Mutations in a minibinder against response regulator PleD

The target was the bacterial response regulator PleD.

Target sequence: MISPTDILHGKVLIVDDLEANTLLLERMLRGAGYVAITSTMNPGEVCALHLKNHYDLILLDLQMPGMDGFHVMEELRTIEPNGYLPVLVITAQPDHKLRALKAGAKDFISKPFDLADVLARVNNMLEVRLLHMEAKNYSKTLEQKIQEVEASRALIVRGN

Starting binder sequence: MTERQKKKLNLYLRLSAMGGSEYLVKELGEDTVEEILKEDIDDETFNKLYAEFYKEFIGKSTEEEHKEYIEKLKKVLEEEQ

Predicted starting complex, target first:
Amino acid sequence: MISPTDILHGKVLIVDDLEANTLLLERMLRGAGYVAITSTMNPGEVCALHLKNHYDLILLDLQMPGMDGFHVMEELRTIEPNGYLPVLVITAQPDHKLRALKAGAKDFISKPFDLADVLARVNNMLEVRLLHMEAKNYSKTLEQKIQEVEASRALIVRGN
Amino acid sequence: MTERQKKKLNLYLRLSAMGGSEYLVKELGEDTVEEILKEDIDDETFNKLYAEFYKEFIGKSTEEEHKEYIEKLKKVLEEEQ
């Protein structure tokens, strides 16, 4: 089962090219008790950082000069092909919401930031991510036990 | 927290709820905004103040109010020298 403490230890990456936004979001999350927060102002680093650090949630600003936030989402889909790495998109415009969802975003938040909205969405997305990882691990455990039973049955049949 | 720090944060948070960080960076400069956001106040207190001003002011501002509050904040920043 996923505890509130497990959620607060979820690894979060914040991606926004404006430091004022990363600082604000960092303060919001730290003030709510999240302890594993990293930020970058360089969207080109996102995939490398994720491969190294294995984040549970990425907050991604779509309005970054140079590298399109949609491009970052596509690259993340390539390195996490099962689609269970949640991306929470930051957008100021309603027409970007549909495009972000089609590109694989799980949810969105708007600027200026509503603290209650940010915290609710981060909590929910981390919980879903952690539940998915728990289910994946349990499925792996069951496969191992099935292989052990099948091996034991084969040995008993041969011994007789 | 000093009364001056409180006044500065209150004006900043009101402006942030009205126009967001991009507007504030345009009007005050990135270094000034970062300094205010790094103000020595714990994160829980910061969040409480932010939520209060967001609830009070979101969707209620006019261009004249933006200008009034930005000038007040600039005055507070000048007095800190």
């Amino acid at each position: 089962m996923i505890s509130p403490t497990d959620i607060l230890h979820g690894k979060v990456l914040i991606v926004d090219d404006l430091e004022a936004n990363t600082l604000l979001l960092e303060r919001m999350l730290r003030g709510a008790g999240y302890v594993a927060i990293t930020s970058t102002m360089n969207p080109g680093e996102v995939c490398a950082l994720h491969l190294k650090n294995h984040y549970d949630l990425i907050l991604l600003d779509l309005q970054m000069p140079g590298m399109d936030g949609f491009h970052v989402m596509e690259e993340l889909r390539t390195i996490e092909p099962n689609g269970y790495l949640p991306v929470l998109v930051i957008t100021a415009q309603p027409d970007h919401k549909l495009r972000a969802l089609k590109a694989g975003a799980k949810d969105f938040i708007s600027k200026p930031f509503d603290l209650a909205d940010v915290l609710a969405r981060v909590n929910n997305m981390l919980e879903v991510r952690l539940l998915h990882m728990e289910a994946k691990n349990y499925s792996k455990t069951l496969e191992q036990k099935i292989q052990e039973v099948e091996a034991s049955r084969a040995l008993i049949v041969r011994g007789n | 927290m000093t009364e001056r720090q409180k006044k500065k944060l209150n004006l900043y948070l009101r402006l942030s709820a009205m126009g967001g960080s991009e507007y504030l960076v345009k009007e005050l400069g990135e270094d000034t905004v970062e300094e205010i956001l790094k103000e020595d106040i714990d994160d829980e207190t910061f969040n409480k103040l932010y939520a209060e001003f967001y609830k009070e002011f979101i969707g209620k501002s006019t261009e004249e109010e933006h200008k009034e509050y930005i000038e007040k904040l600039k005055k507070v920043l000048e007095e800190e020298q």

Nothing was measured in the laboratory: every structure and every outcome was a computed prediction.

The first mutant, L37→K, greatly underperformed the starting design in silico. In the binder's third helix, L37 had rested against target A20 and L23, with a backbone hydrogen bond to target R27. The mutant could not be placed reliably on PleD, but lysine probably brought a charge onto a nonpolar patch better suited to leucine. The starting sequence remained the working design.

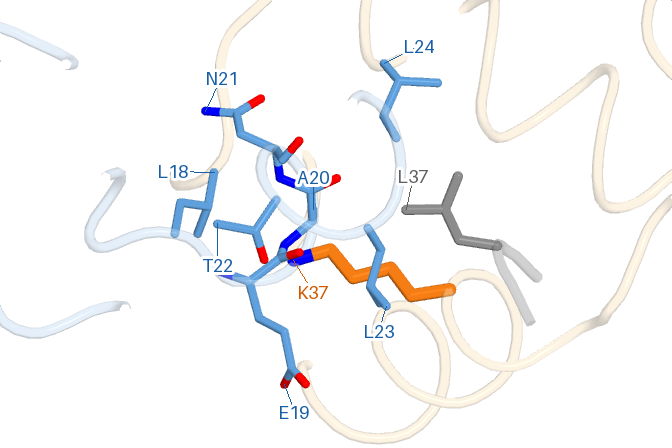
L37→K overlaid on the earlier pose near target A20 and L23, with the old side chain in gray, the new one in orange and target residues in blue. Only one of the repeated predictions is pictured each time, with dashes for its possible hydrogen bonds; the text goes by what most predictions agree on, which may be fewer bonds.

E22→A was computed to be unfavorable. From the second helix, the glutamate had formed a salt bridge with target K111, hydrogen-bonded to N21 and touched L18. No dependable pose emerged for the mutant, but a methyl group can make neither polar interaction, which likely explained the loss.

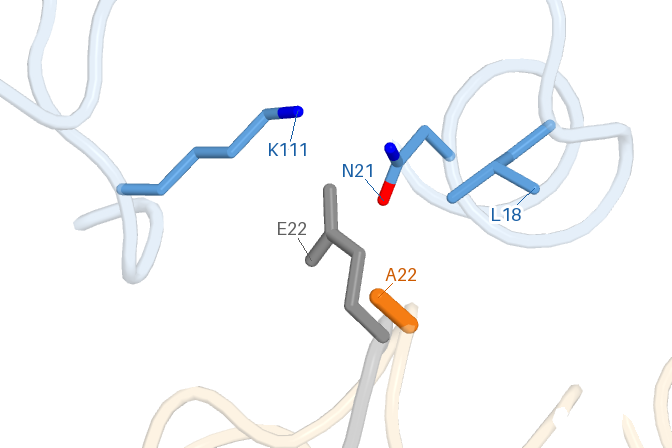
E22→A beside target L18, N21 and K111.

With N47→L, the binder was predicted to bind far worse. This fourth-helix asparagine had lain against target M28 and L115 and hydrogen-bonded to the M28 backbone. Leucine is similar in size and might suit such greasy neighbors, so the result suggested that the amide's hydrogen bond mattered, although the new contacts were uncertain.

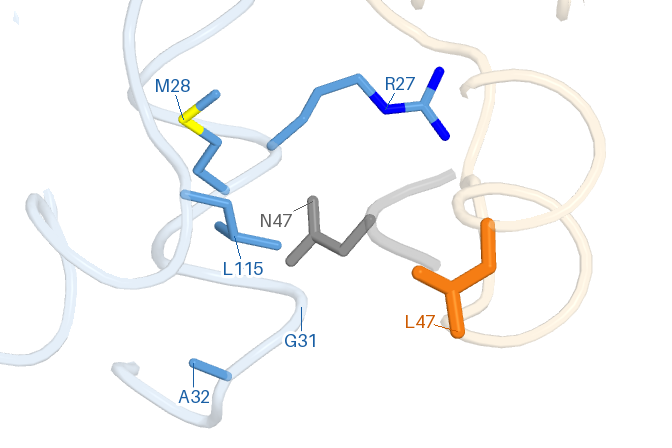
N47→L overlaid on the earlier pose near target M28 and L115.

D42→E underperformed by a wide margin in silico. The aspartate, in the loop before the fourth helix, had only grazed target R27, and glutamate kept its charge while adding a methylene group. The mutant had no reliable placement, and the contacts did not explain so large an effect.

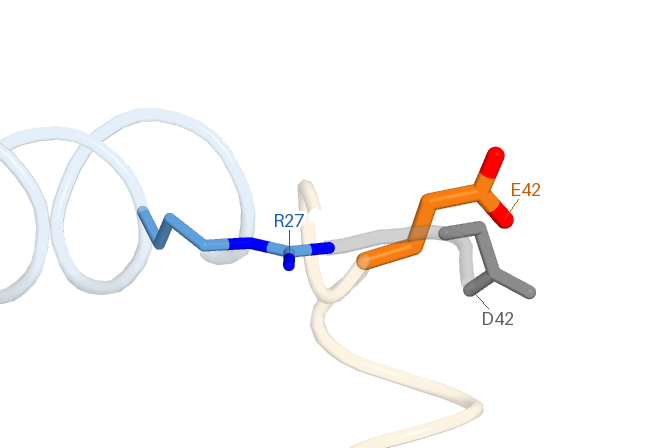
D42→E overlaid on the earlier pose beside target R27.

The mutation Y54→L was computed to be strongly unfavorable. In the fourth helix, Y54 had covered the target's loop residues P112, F113 and D114 and hydrogen-bonded to the P112 backbone. Leucine's position was unresolved, but with neither a broad ring nor a hydroxyl it probably could not replace those contacts.

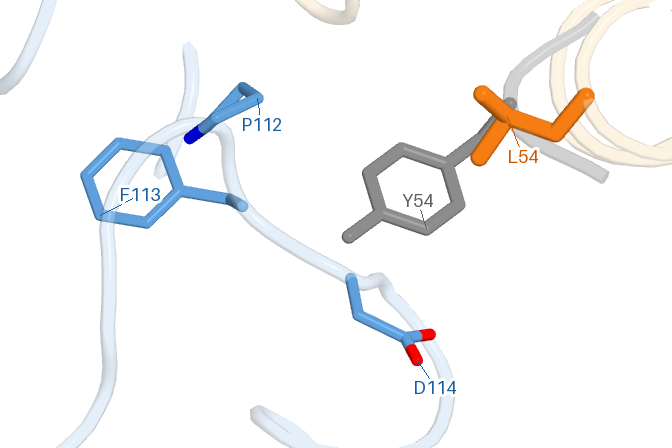
Y54→L overlaid on the earlier pose near target P112, F113 and D114.

The N47→D mutant was predicted to bind much worse than the working design, and yielded no trustworthy complex. Aspartate has nearly the shape of asparagine, but it is charged and cannot donate a hydrogen bond to a backbone carbonyl. Together with the leucine result, this pointed to a need for a neutral donor beside target M28.

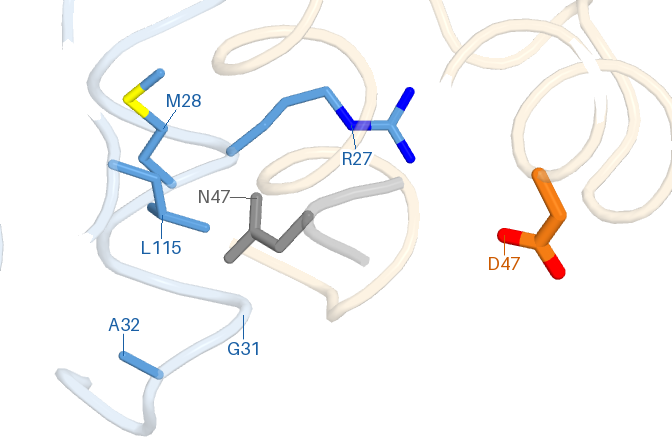
N47→D overlaid on the earlier pose near target M28 and L115.

In silico, F46→Y underperformed severely. The fourth-helix phenylalanine had nestled against target L24 and R27. Tyrosine adds only a hydroxyl, which may have lacked room or a polar partner there, though the modelled complex was too uncertain to show either.

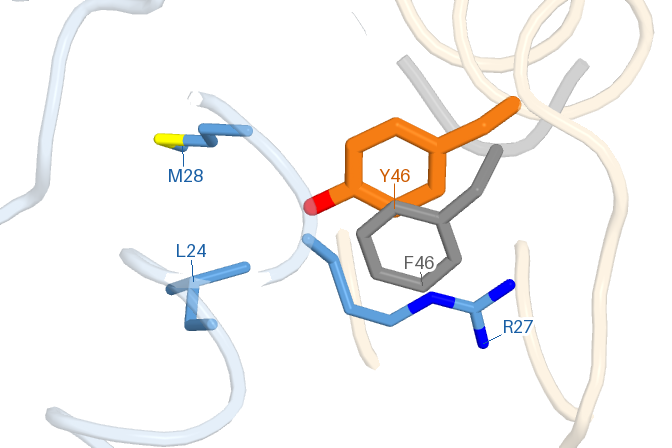
F46→Y overlaid on the earlier pose near target L24, R27 and M28.

I41→D was computed to be highly unfavorable. The loop residue I41 had met target R27 through a backbone hydrogen bond. An acid might seem a natural partner for arginine, yet no convincing pose resulted. One possibility was that the loop needed a nonpolar side chain to hold its backbone in place.

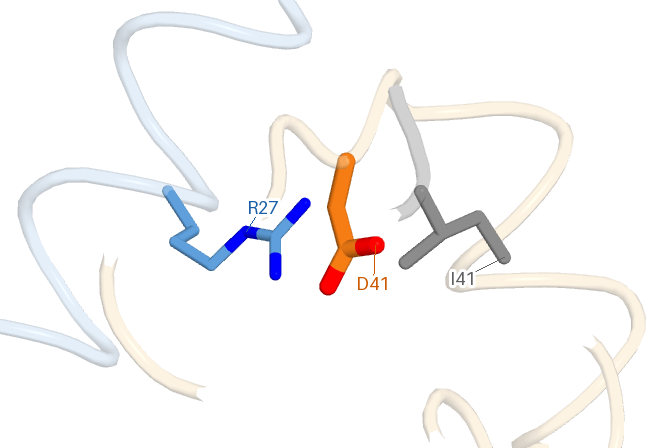
I41→D overlaid on the earlier pose beside target R27.

Far worse binding was predicted for E39→Y. In the same binder loop, E39 had also shared a backbone hydrogen bond with target R27. Tyrosine could in principle keep that bond, and its own contacts could not be established, so the cause remained unclear.

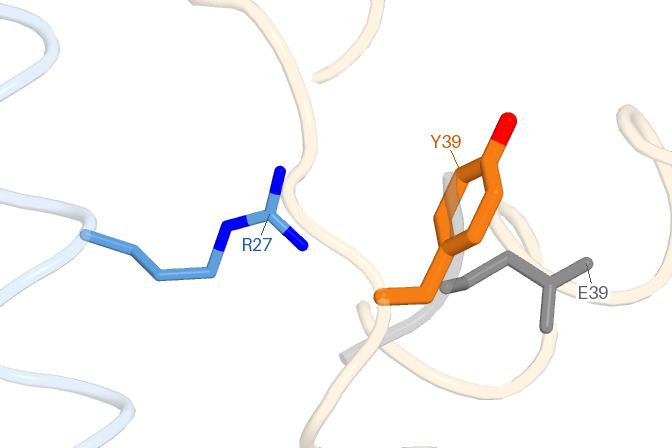
E39→Y overlaid on the earlier pose beside target R27.

E44→Y underperformed the working design in silico. Near the start of the fourth helix, E44 had lain against target G31. Glycine lets a neighboring helix approach closely, so a bulky ring may have fitted poorly, but there was no firm pose to confirm this.

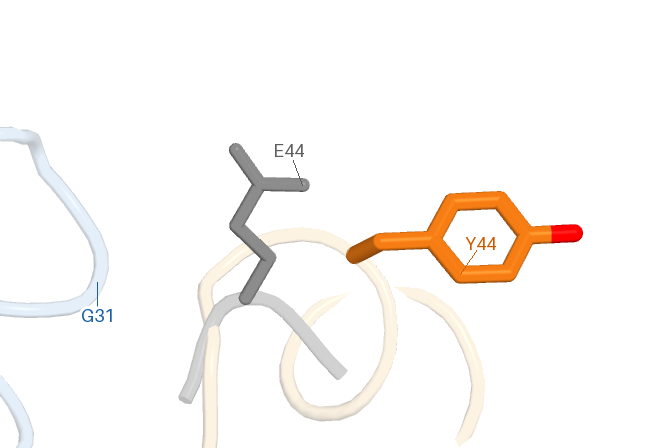
E44→Y overlaid on the earlier pose beside target G31.

For V25→F, the computed effect was very unfavorable. The valine, in the second helix, had made a compact nonpolar contact with target L18. Phenylalanine kept the nonpolar character but left the binding mode in doubt, perhaps because it was too large for the space.

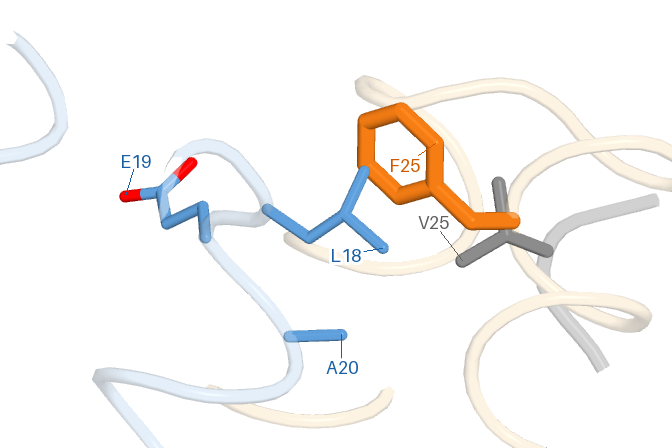
V25→F beside target L18, E19 and A20.

The binder carrying D43→Y was predicted to bind much worse. At the beginning of the fourth helix, D43 had formed a salt bridge with target R27 and leaned on target R30. The mutant's contacts were undetermined, but losing a negative charge next to these arginines was a plausible cause.

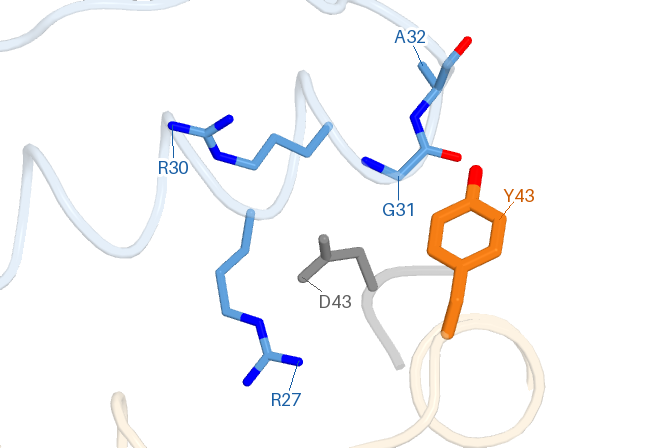
D43→Y overlaid on the earlier pose near target R27 and R30.

I41→E heavily underperformed in silico. Despite its longer reach, glutamate, like aspartate, gave no credible arrangement against target R27, the partner in the original backbone hydrogen bond. This strengthened the inference that an acid did not suit this loop position.

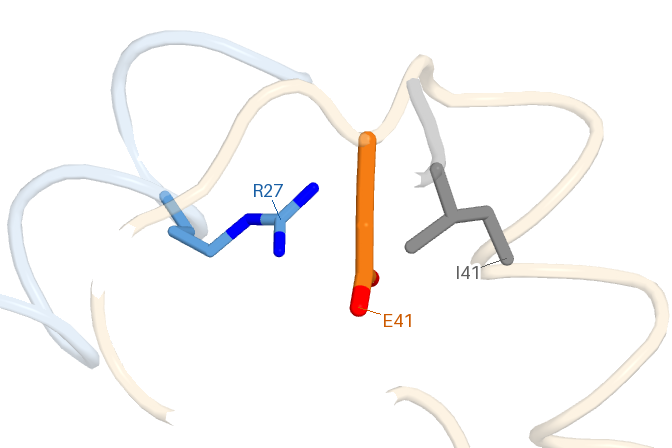
I41→E overlaid on the earlier pose beside target R27.

I41→F was computed to be strongly favorable. Phenylalanine retained the backbone hydrogen bond to target R27 and also lay against that arginine, whose flat, charged head and aliphatic stem both suit an aromatic ring. Elsewhere, binder K38 gained a salt bridge with target E19, and binder Y50 gained contact with target L115. Set beside the two acids, the result suggested that nonpolar bulk here helped to seat the wider interface. This mutant became the working design.

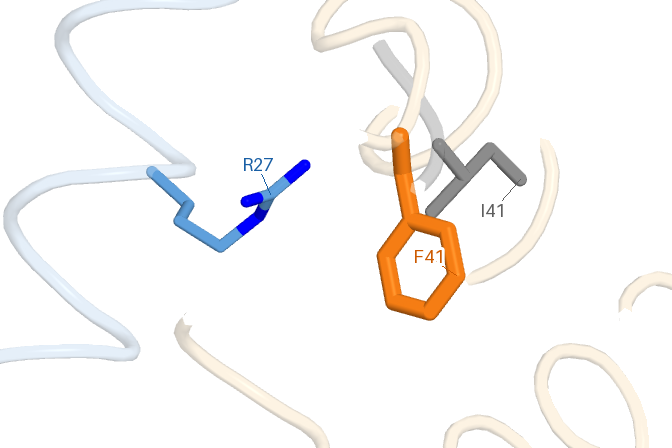
I41→F beside target R27.

Added to that design, S21→V was predicted to make binding far worse. The second-helix serine had touched target A20 and hydrogen-bonded to target N21. Valine could not be positioned with confidence; it probably both forfeited the bond and crowded the site with its branched side chain. Serine was retained.

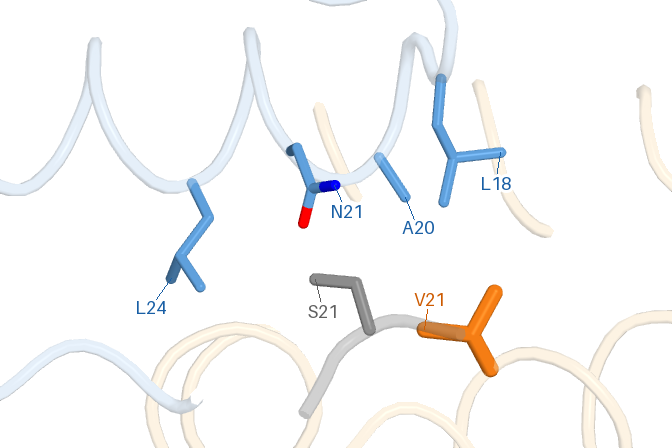
S21→V overlaid on the earlier pose near target A20 and N21.

The Y54→A mutant greatly underperformed the working design in silico, with no well-defined pose. In the working design, Y54 no longer showed its hydrogen bond but still spread across target P112, F113 and D114. Since leucine had also fared poorly, the ring's broad surface was likely important in itself.

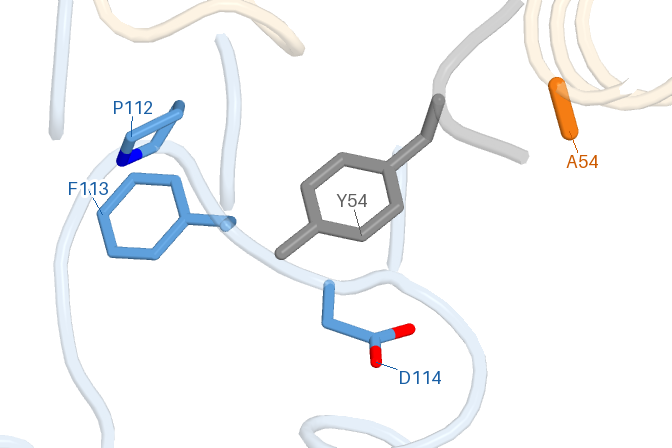
Y54→A overlaid on the earlier pose near target P112, F113 and D114.

With E34→N, the binder was predicted to bind better than the working design. In the third helix, E34 had touched target E19 and L23, placing its negative charge close to that of E19. Asparagine kept both contacts and added hydrogen bonds to E19 and the backbone of target A20. Trading repulsion for hydrogen bonding probably accounted for the gain, even though the acidic binder residue E30 now lay near E19. The mutation was kept.

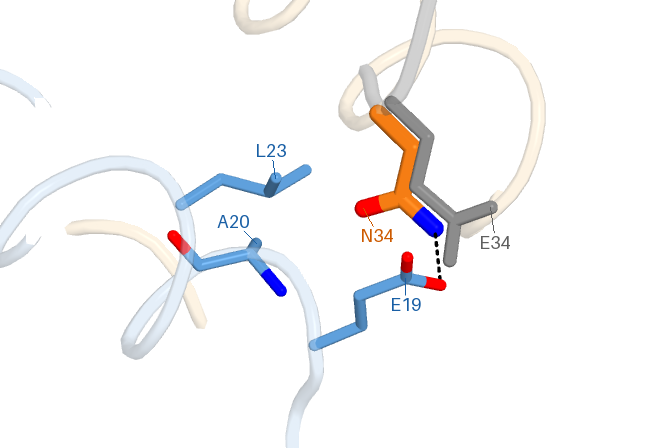
E34→N beside target E19, A20 and L23.

The best design overall carried E34→N/I41→F. It far outperformed the starting design in silico, and its interface was predicted with confidence.

Final binder sequence: MTERQKKKLNLYLRLSAMGGSEYLVKELGEDTVNEILKEDFDDETFNKLYAEFYKEFIGKSTEEEHKEYIEKLKKVLEEEQ

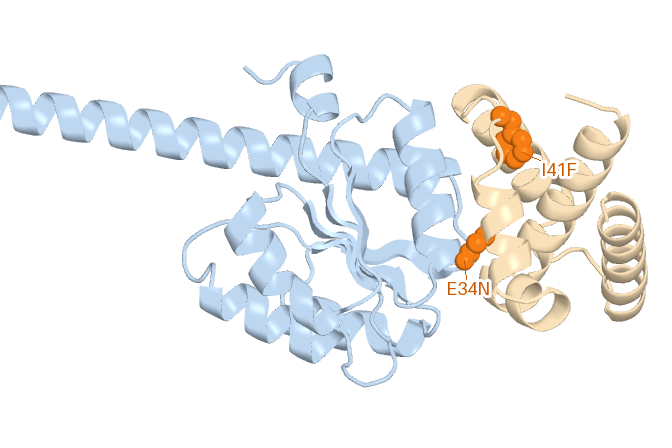
The final complex, with the target in pale blue, the binder in pale orange and the changed side chains N34 and F41 as orange spheres.

The predictions favored a binder that surrounded target R27, with backbone hydrogen bonds at binder positions 37, 39 and 41, phenylalanines at 41 and 46, and an acid at 43. They also favored leucine at 37 against target A20 and L23, a compact nonpolar residue at 25 against target L18, and tyrosine at 54 over the target's P112 loop. Binder Y50 lay among target L24, M28, F113 and L115 but was never varied. The preferred polar groups were a small hydroxyl at 21 for target N21, an acid at 22 for target K111, and neutral amides at 34 and 47 for target E19 and the M28 backbone, respectively.

The computed results argued against acids at binder positions 34, 41 and 47, lysine at 37, and nonpolar replacements for hydrogen-bonding side chains. Aromatic bulk helped only at 41: new rings at 25, 39, 43 and 44 were disfavored, and even the conservative D42→E and F46→Y carried large predicted costs.